# Designing an antibody Fv against a Burkholderiales zinc ribbon protein

The target is a zinc ribbon domain-containing protein from Burkholderiales, possibly one domain of it: MKIKSITNQHRRDFTAVYECQHCGHEQKGDGYDDAYFHEKVIPAMKCASCGKDGNEVTSVPSVPAHAVL

The starting Fv, with heavy (HC) and light (LC) chains each numbered sequentially: VH: QVQLVQSGAEVKKPGASVKVSCKASGYTFTNYRINWMRQAPGQGLEWMGWILVLEGYPKYADKFQGRVTFTLDTSISTAYMELSRLRSDDTAVYYCARSENFGTYGFDYWGQGTLVTVSS VL: DVVMTQSPLSLPVTLGQPASISCRSSQSLVLSDGDTYLHWYLQKPGQSPQLLIYKVSNRASGVPDRFSGSGSGTDFTLKISRVEAEDVGVYYCMQNRGGRPTFGQGTKLEIK

This is the structural model for those sequences.
């Protein structure tokens, strides 16, 4: 999965719409705004529709942990 | 059948640590979070944090930050909660519960609870 | 922290009669994604909590249709249309607005 949009944020706690890079499925969920969560946790999230994650070899760069504070 | 089985009751002295285990069965352990709650005698429920099992990534409630540690042994589908520097007001039943990885659907299965008594 | 306040704290009910439990939050639970992350649990005597209702009004699997949830913003209600003996226990609301859940103090339902 990857972040499509941030729907709420308070300090480092956020909620988002996540999007599958493979099938485009959208999933609401929470998150934490640190480097590990952005670079390791989000790419490992499995899509509920197709079962794939973002850790396959792709050209899509990781989202920086400090994109929004 | 989804099941979470916790370790037995413990009696501790102030200043000690306690480690509670939560063994999962009946589902793919790495596909879910494990949440930890506690309930003091005659009191309500308090969320302590969760761990994302696949990544081993914990989030702690602010009240417990610096005193609680969540760990895993995925080879035996088991989560652990360790609480240090125990006080008498840490006397409670401690629960593990699973949730899906997005935090949207609440806590669908709970362990049976583990009573931790802290007394001098 | 979001404080959840339940009323009443004790609810004696005659078997077969309706029951209603209120839960209020210190902040609005409405997010810009259109969802409201308010859940209800029942803790029967000597048991662990069990999920009844998720996201205000959705019944969890195996929950009888005599249980219903409603509300919006800061005010939420759990209703039981006809109380049965198996409904005895403590009811908790829980919010998860920002990924840090907090519970109401509980409502003890008893048959009088």
């Amino acid at each position: 999965m990857k972040i499509k949009s941030i729907t709420n944020q308070h300090r480092r706690d956020f909620t988002a719409v996540y999007e599958c890079q493979h099938c485009g499925h959208e999933q609401k969920g929470d998150g934490y705004d640190d480097a590990y969560f952005h670079e390791k946790v989000i790419p490992a999230m499995k899509c509920a529709s197709c079962g794939k994650d973002g850790n396959e070899v792709t050209s899509v760069p990781s989202v920086p942990a400090h994109a929004v504070l | 059948q989804v099941q979470l089985v916790q370790s037995g009751a413990e009696v501790k002295k102030p200043g000690a640590s306690v480690k509670v285990s939560c063994k999962a069965s009946g589902y793919t352990f790495t596909n879910y979070r494990i949440n930890w709650m506690r309930q003091a005698p005659g009191q309500g429920l308090e969320w302590m944090g969760w761990i994302l099992v696949l990544e081993g990534y914990p989030k702690y409630a602010d009240k417990f930050q610096g005193r609680v540690t969540f760990t895993l042994d995925t080879s035996i589908s088991t989560a652990y909660m360790e609480l240090s520097r125990l006080r008498s007001d840490d006397t409670a039943v401690y629960y593990c519960a699973r949730s899906e990885n997005f935090g949207t659907y609440g806590f669908d299965y709970w362990g049976q609870g583990t009573l931790v008594t802290v007394s001098s | 922290d979001v404080v959840m306040t339940q009323s009443p704290l004790s609810l004696p009910v005659t078997l077969g009669q309706p029951a209603s439990i209120s839960c209020r939050s210190s902040q609005s639970l409405v997010l810009s994604d259109g969802d409201t992350y308010l859940h209800w649990y029942l803790q029967k005597p000597g048991q662990s909590p069990q999920l009844l209702i998720y996201k205000v009004s959705n019944r969890a699997s195996g929950v009888p249709d005599r249980f219903s949830g409603s509300g919006s913003g800061t005010d939420f209600t759990l209703k039981i249309s006809r109380v049965e003996a198996e409904d005895v226990g403590v009811y908790y609301c829980m919010q998860n607005r920002g990924g840090r859940p907090t519970f109401g103090q509980g409502t003890k339902l008893e048959i009088k």

Every structure and outcome here is a computed prediction, and nothing has been measured.

## The HC loops and LC CDR1

Are HC Y57M, HC K59R and LC S32L together favourable or unfavourable for binding?

Strongly unfavourable, by prediction. In the starting design, our reference until something beats it, HC Y57 lies against target Y36, F37 and V41 and hydrogen bonds to target D34. HC K59 pairs with target D13, and LC S32 bonds to the target T7 backbone. Arginine keeps the charge, so the lost ring and hydroxyls seem likelier causes, but the variant has no reliable pose to inspect.

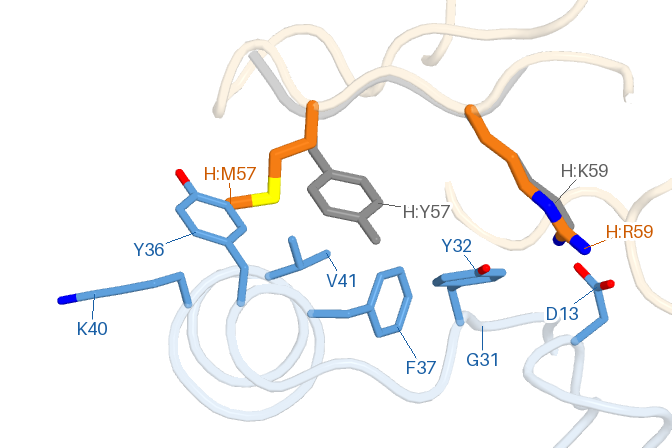
HC Y57M and K59R are overlaid on the reference pose near target D13, Y36 and F37, with old side chains gray, new ones orange and target residues blue. Each close-up shows one of several predicted models, with close polar atoms joined by dashes; the description keeps to bonds found in a majority of the models.

How does a variant with HC F102E and Y105E compare with the reference in affinity?

It is predicted to fall far short, with no convincing placement. HC F102 nestles among target Y18, Q27, G29 and M45, whereas HC Y105 makes no lasting contact. Burying a carboxylate in place of the phenyl ring is probably costly, especially near target D30.

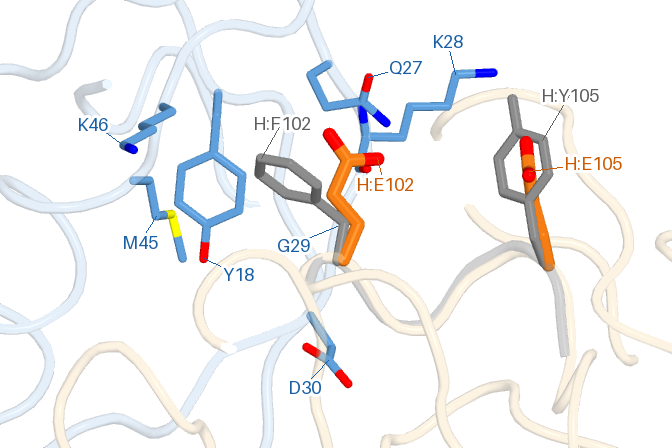
HC F102E and Y105E are overlaid on the reference pose beside target Y18, D30 and M45.

Would HC N31I, HC F102E and LC D35N be worth keeping?

No, modelled binding declines sharply and the pose is uncertain. HC N31 only grazes target K46. More plausibly, the harm comes from replacing the HC F102 ring again and neutralising LC D35, which forms a salt bridge with target K28.

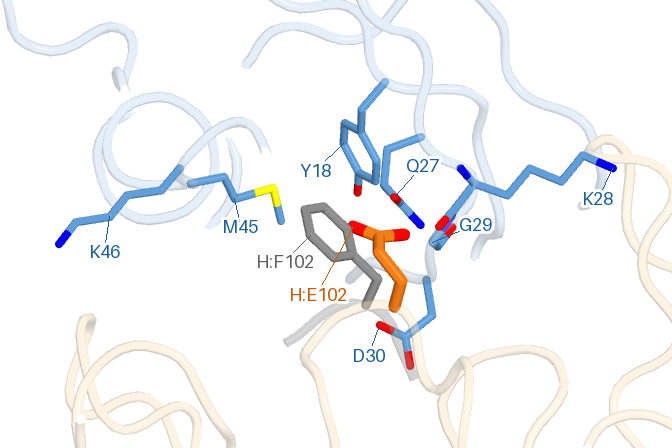
HC F102E is placed on the reference pose near target Y18, Q27 and M45.

Do HC N31I and F107L, with LC D33S and D35N, hold the target more firmly?

No, far less firmly in the prediction, which finds no dependable pose. HC F107 has no regular target contact, but LC D33 and D35 both meet target K28. Stripping the negative charge from around that lysine may explain the loss.

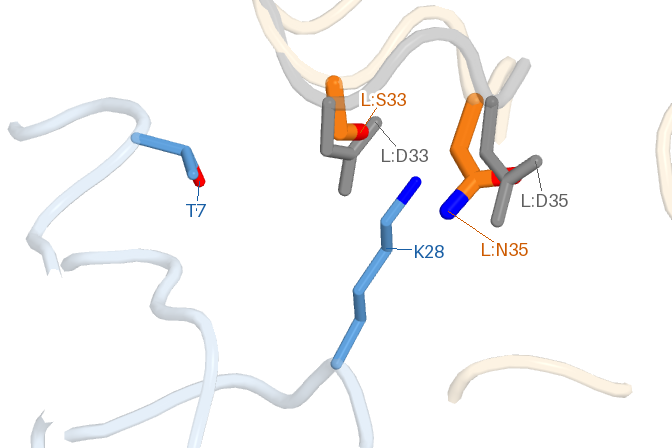
LC D33S and D35N appear with target T7 and K28.

## The target strands around N8 and T15, and the helix around F37

Is the combination of LC L31T, R97L and G98N favourable or unfavourable?

Favourable, as computed, and it becomes the reference. LC G98 hardly reaches target D13, whereas asparagine hydrogen bonds to target N8 and T15, including the T15 backbone, and rests against target D13 and F14. An amide both donates and accepts hydrogen bonds, which probably suits these polar strands.

LC L97 leans on target N8, and LC T31 on target T7 and T15. LC D33 also gains a salt bridge to target K28, while HC L52 leaves target V41. No single edit can claim the improvement.

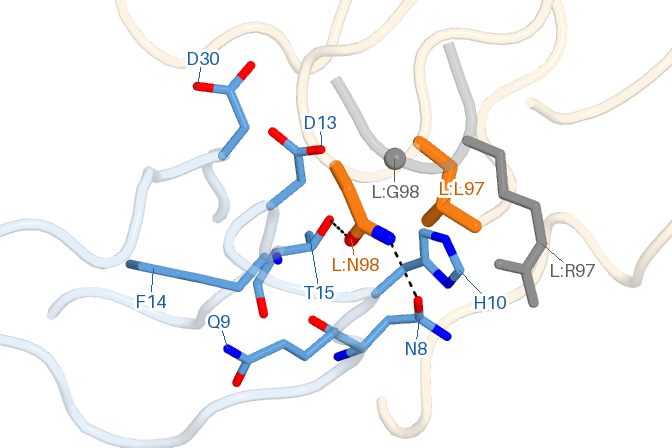
LC G98N and R97L are shown with target N8, D13, F14 and T15.

How does HC G103S with LC T31L, D35N and Y37A compare?

Its predicted affinity is far below the reference, and its pose is unresolved. HC G103 only skims target D30, and LC T31L restores a starting residue. The other edits remove a charge facing target K28 and a ring covering target T15, either of which could matter.

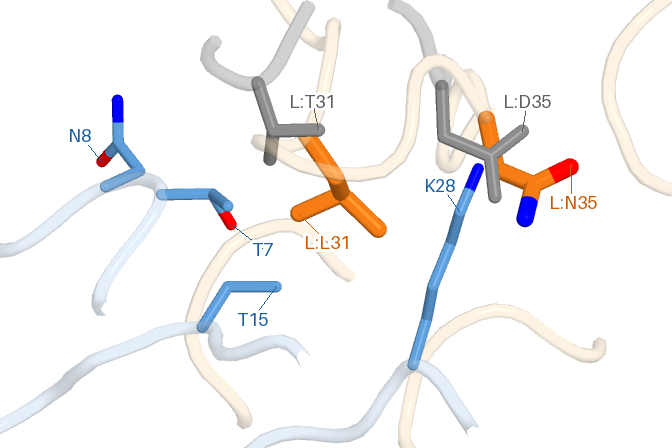
LC T31L and D35N are overlaid on the reference pose near target T7, T15 and K28.

If HC Y57F and LC S32T, D33E and Y37Q were adopted, would they be worth keeping?

No, computed binding drops steeply, without a trustworthy pose. Phenylalanine lacks the hydroxyl that HC Y57 offers target D34, and the LC edits reshape side chains touching target T7, K28 and T15. Even mostly conservative edits may add up to a poor fit.

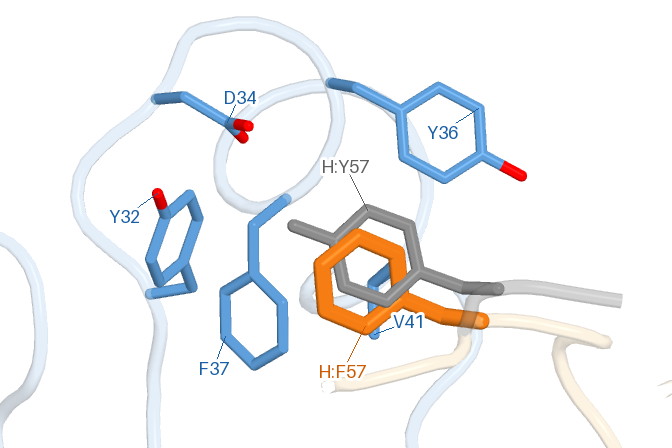
HC Y57F is shown with target D34, Y36, F37 and V41.

Is the target bound more firmly with HC T104S and Y105R plus LC T31L and N98L?

No, much less firmly in the model. LC L98 touches target N8, Q9, H10, D13 and F14 but loses the asparagine's hydrogen bonds, suggesting that packing cannot replace them. The trial also removes the contact between HC position 104 and target K28, and shifts LC position 31 from target T7 and T15 to N8. HC R105 finds no steady partner.

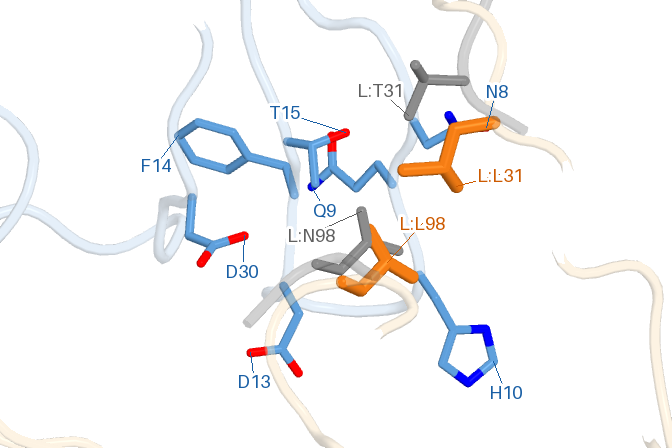
LC N98L and T31L appear beside target N8, H10, D13 and T15.

Are HC Y57E, HC T104Y and LC T31N favourable or unfavourable together?

The prediction is very unfavourable and gives no clear pose. HC Y57E brings an acid to the hydrophobic patch of target Y36, F37 and V41, near acidic target D34, a likely mismatch. The bulkier HC Y104 by target K28, or LC N31 by target T7, may contribute.

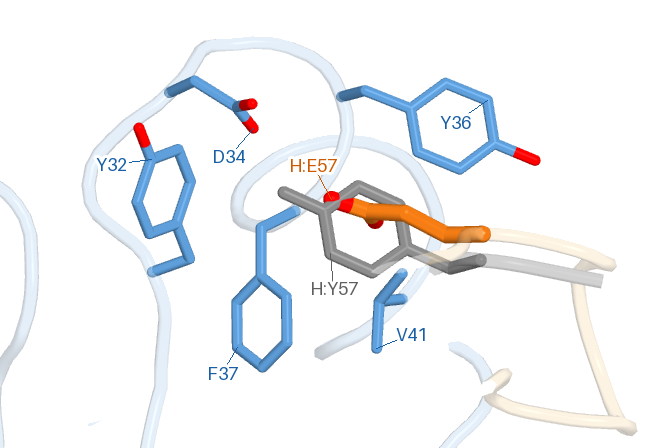
HC Y57E is drawn near target D34, Y36, F37 and V41.

## HC CDR3 and the target strand from Q27 to D30

Where do HC F102Q, HC T104D and LC T31Q leave affinity relative to the reference?

Far lower, by prediction, with no settled pose. Glutamine is uncharged, so if HC position 102 is responsible, losing its hydrophobic ring may be enough to hurt. However, the trial also replaces the threonines touching target K28, T7 and T15.

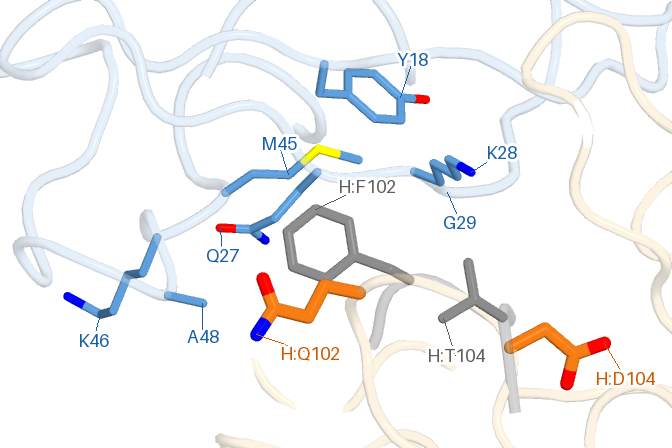
HC F102Q and T104D are overlaid on the reference pose beside target Q27, K28 and M45.

Would HC L54N, S99G and G103L, with LC V30T, be worth adopting?

Yes, predicted binding improves, and all four join the reference. Where glycine only brushed target D30, HC L103 lies against target G29 and D30 and forms a main-chain hydrogen bond with target K28. HC N54 turns a glancing contact into a hydrogen bond to the target A44 backbone. HC G99 and LC T30 have no consistent target contact.

The gains appear to outweigh the lost hydrogen bonds from HC Y57 to target D34 and from HC F102 to target D30.

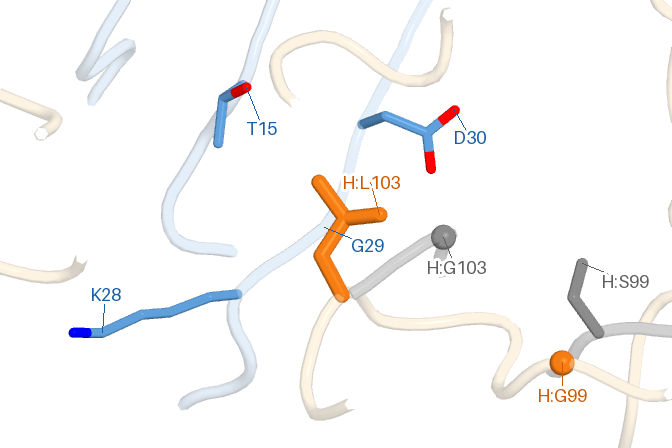
HC G103L and S99G are shown with target K28, G29 and D30.

Does HC F102L with LC T31M and Y37F grip the target more firmly?

No, less firmly as modelled. HC L102 retains target Q27 and M45 and bonds to the target G29 backbone, but loses target Y18 and K28. Both edited LC positions keep their partners. The setback is milder than in trials with polar residues at HC 102, perhaps because leucine partly replaces the ring's hydrophobic surface.

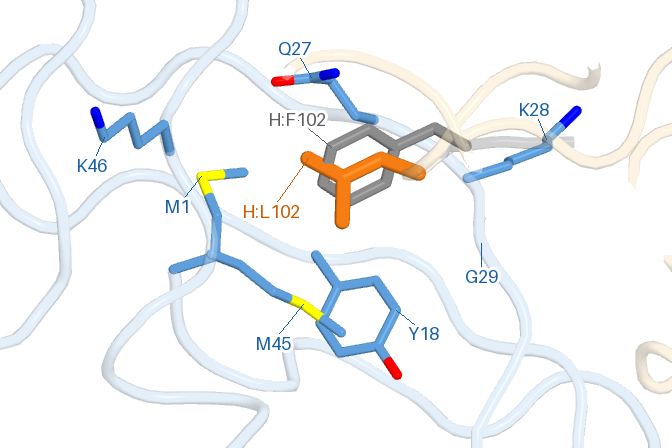
HC F102L appears among target Y18, Q27, K28 and M45.

Are HC R33N, F102N and L103E, with LC G99K, favourable or unfavourable?

Highly unfavourable in the computation, which cannot place the variant reliably. HC R33N removes the charge paired with target D30, HC L103E puts a like charge beside that aspartate, and HC F102N removes the ring. Each could hurt. LC G99 only grazes target D30, so the lysine's effect is unclear.

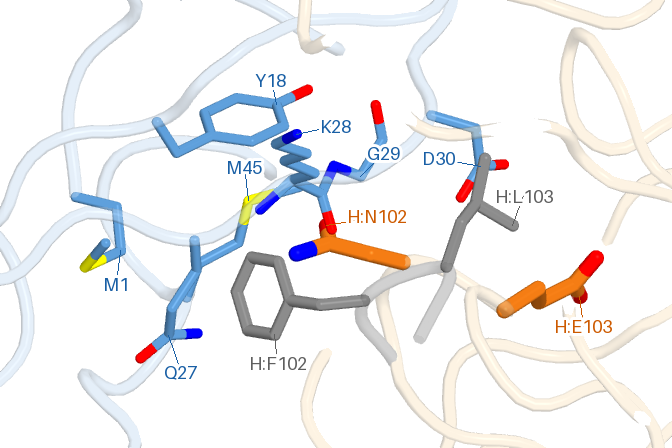
HC F102N and L103E are placed on the reference pose near target Q27, K28 and D30.

## LC CDR3 and CDR1

How does a variant with LC L97R and N98F measure up to the reference?

Its computed affinity falls far short. LC R97, the starting residue, hydrogen bonds to target N8, but LC F98 merely rests on target N8 and H10, giving up the bonds to target T15. HC L103 also loses its backbone bond to target K28. A ring seems a poor substitute for the amide.

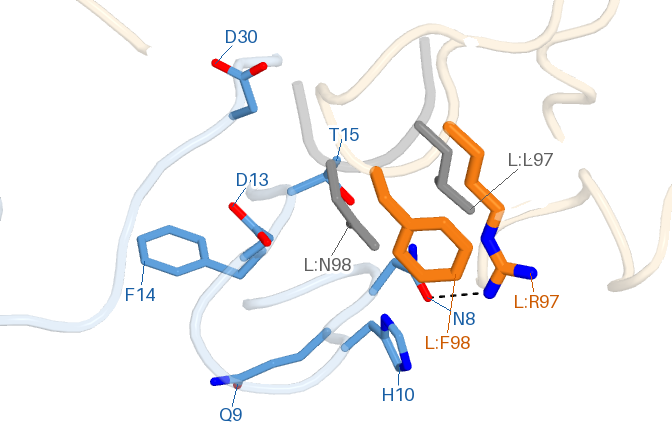
LC N98F and L97R are drawn with target N8, H10 and T15.

Would LC T31L and N98K be worth carrying forward?

No, predicted binding declines greatly. LC K98 still hydrogen bonds to target N8 but no longer to target T15, and LC L31 loses target T7. Lysine's side chain is long and only donates hydrogen bonds, so polarity alone is probably insufficient here.

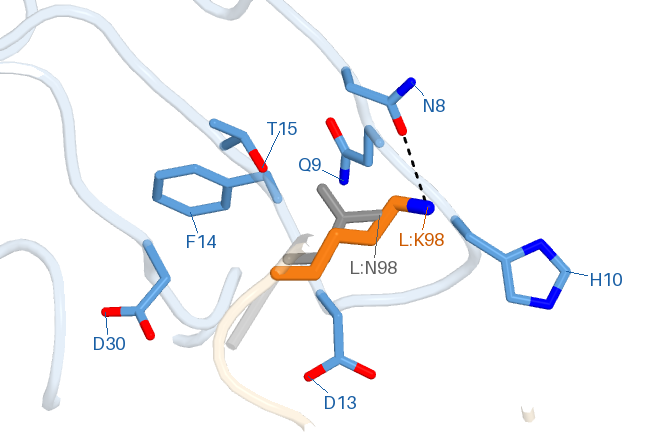
LC N98K is shown beside target N8, D13, F14 and T15.

Do HC E55K and LC T31R, D35Y and Y37E leave the target more firmly bound?

No, far less firmly by prediction, with no credible pose. LC D35Y removes an acid paired with target K28, the other LC edits put charges where neutral residues meet target T15, and HC E55K reverses a charge beside target V41. Their effects cannot be separated.

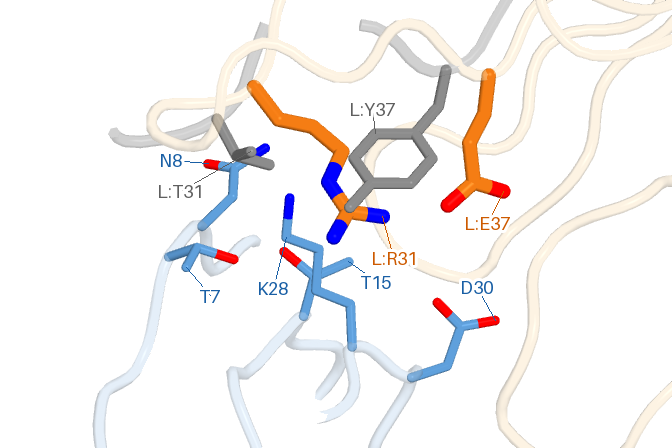
LC T31R and Y37E appear near target T7, N8, T15 and K28.

## Around target D30 and K28

Is the pair HC W50H and E100D favourable or unfavourable?

Favourable in the model, and it becomes the reference. Like tryptophan, HC H50 scarcely touches target D30, and neither acid at HC 100 makes steady contact. HC F102 gains target A48 but loses target Y18 and G29, while HC L103 loses its backbone bond to target K28. These contacts do not explain the gain.

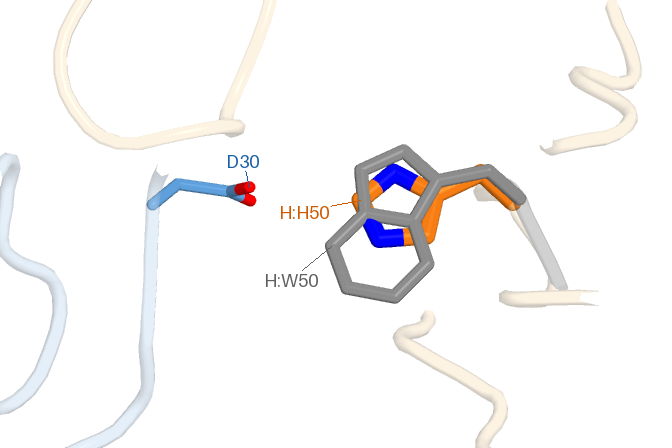
HC W50H is shown with target D30.

How does HC H50R with LC D33Y and L97Q compare with the reference?

It is expected to bind far more weakly. LC Y33 hardly reaches target K28, where aspartate formed a salt bridge, and LC Q97 gives up leucine's contact with target N8. HC R50 remains marginal to target D30, so the LC losses seem the likelier cause.

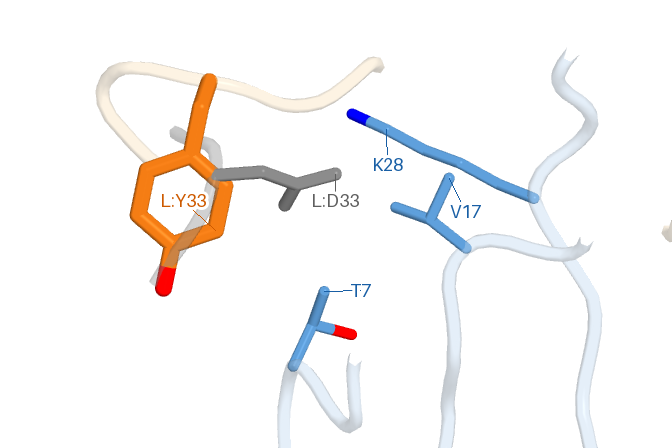
LC D33Y is drawn with target T7, V17 and K28.

## The whole interface

The best design carries HC W50H, L54N, S99G, E100D and G103L with LC V30T, L31T, R97L and G98N. It has a confidently modelled interface and is predicted to bind far better than the start.

Its sequence: VH: QVQLVQSGAEVKKPGASVKVSCKASGYTFTNYRINWMRQAPGQGLEWMGHILVNEGYPKYADKFQGRVTFTLDTSISTAYMELSRLRSDDTAVYYCARGDNFLTYGFDYWGQGTLVTVSS VL: DVVMTQSPLSLPVTLGQPASISCRSSQSLTTSDGDTYLHWYLQKPGQSPQLLIYKVSNRASGVPDRFSGSGSGTDFTLKISRVEAEDVGVYYCMQNLNGRPTFGQGTKLEIK

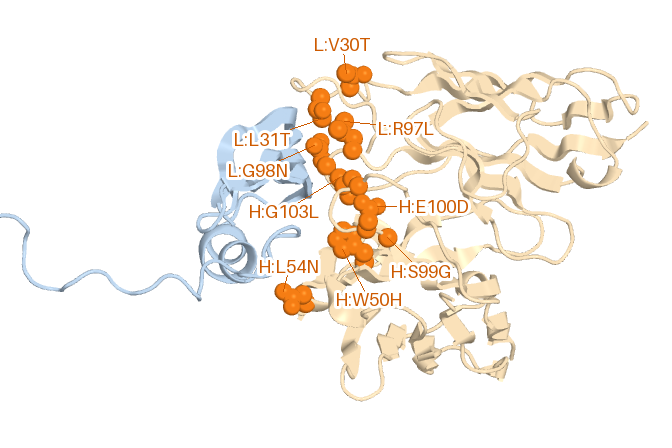
The final complex shows the target in pale blue and the binder in pale orange, with side chains that differ from the start as orange spheres.

What does this target want from a binder?

Because the edits come in groups, each preference is an inference. On the strands bearing target T7, N8 and T15, the predictions favour a short hydrogen-bonding amide at LC 98, supported by small hydroxyl residues at LC 31 and 32, leucine at LC 97 and tyrosine at LC 37. They also favour complementary charges: LC D33 and D35 for target K28, HC R33 for target D30, and HC K59 and LC R100 for target D13.

The preferred packing comes from an aromatic HC F102 by target Q27 and K28, HC L103 by target D30, and HC Y57 on target Y36, F37 and V41. Nearby, the amide of HC N54 bonds to the target A44 backbone. HC H50 and D100 are favoured together, for unclear reasons.

The predictions argue against polar or acidic residues at HC 102, replacing HC Y57, removing the acids around target K28, and putting hydrophobic or long side chains at LC 98.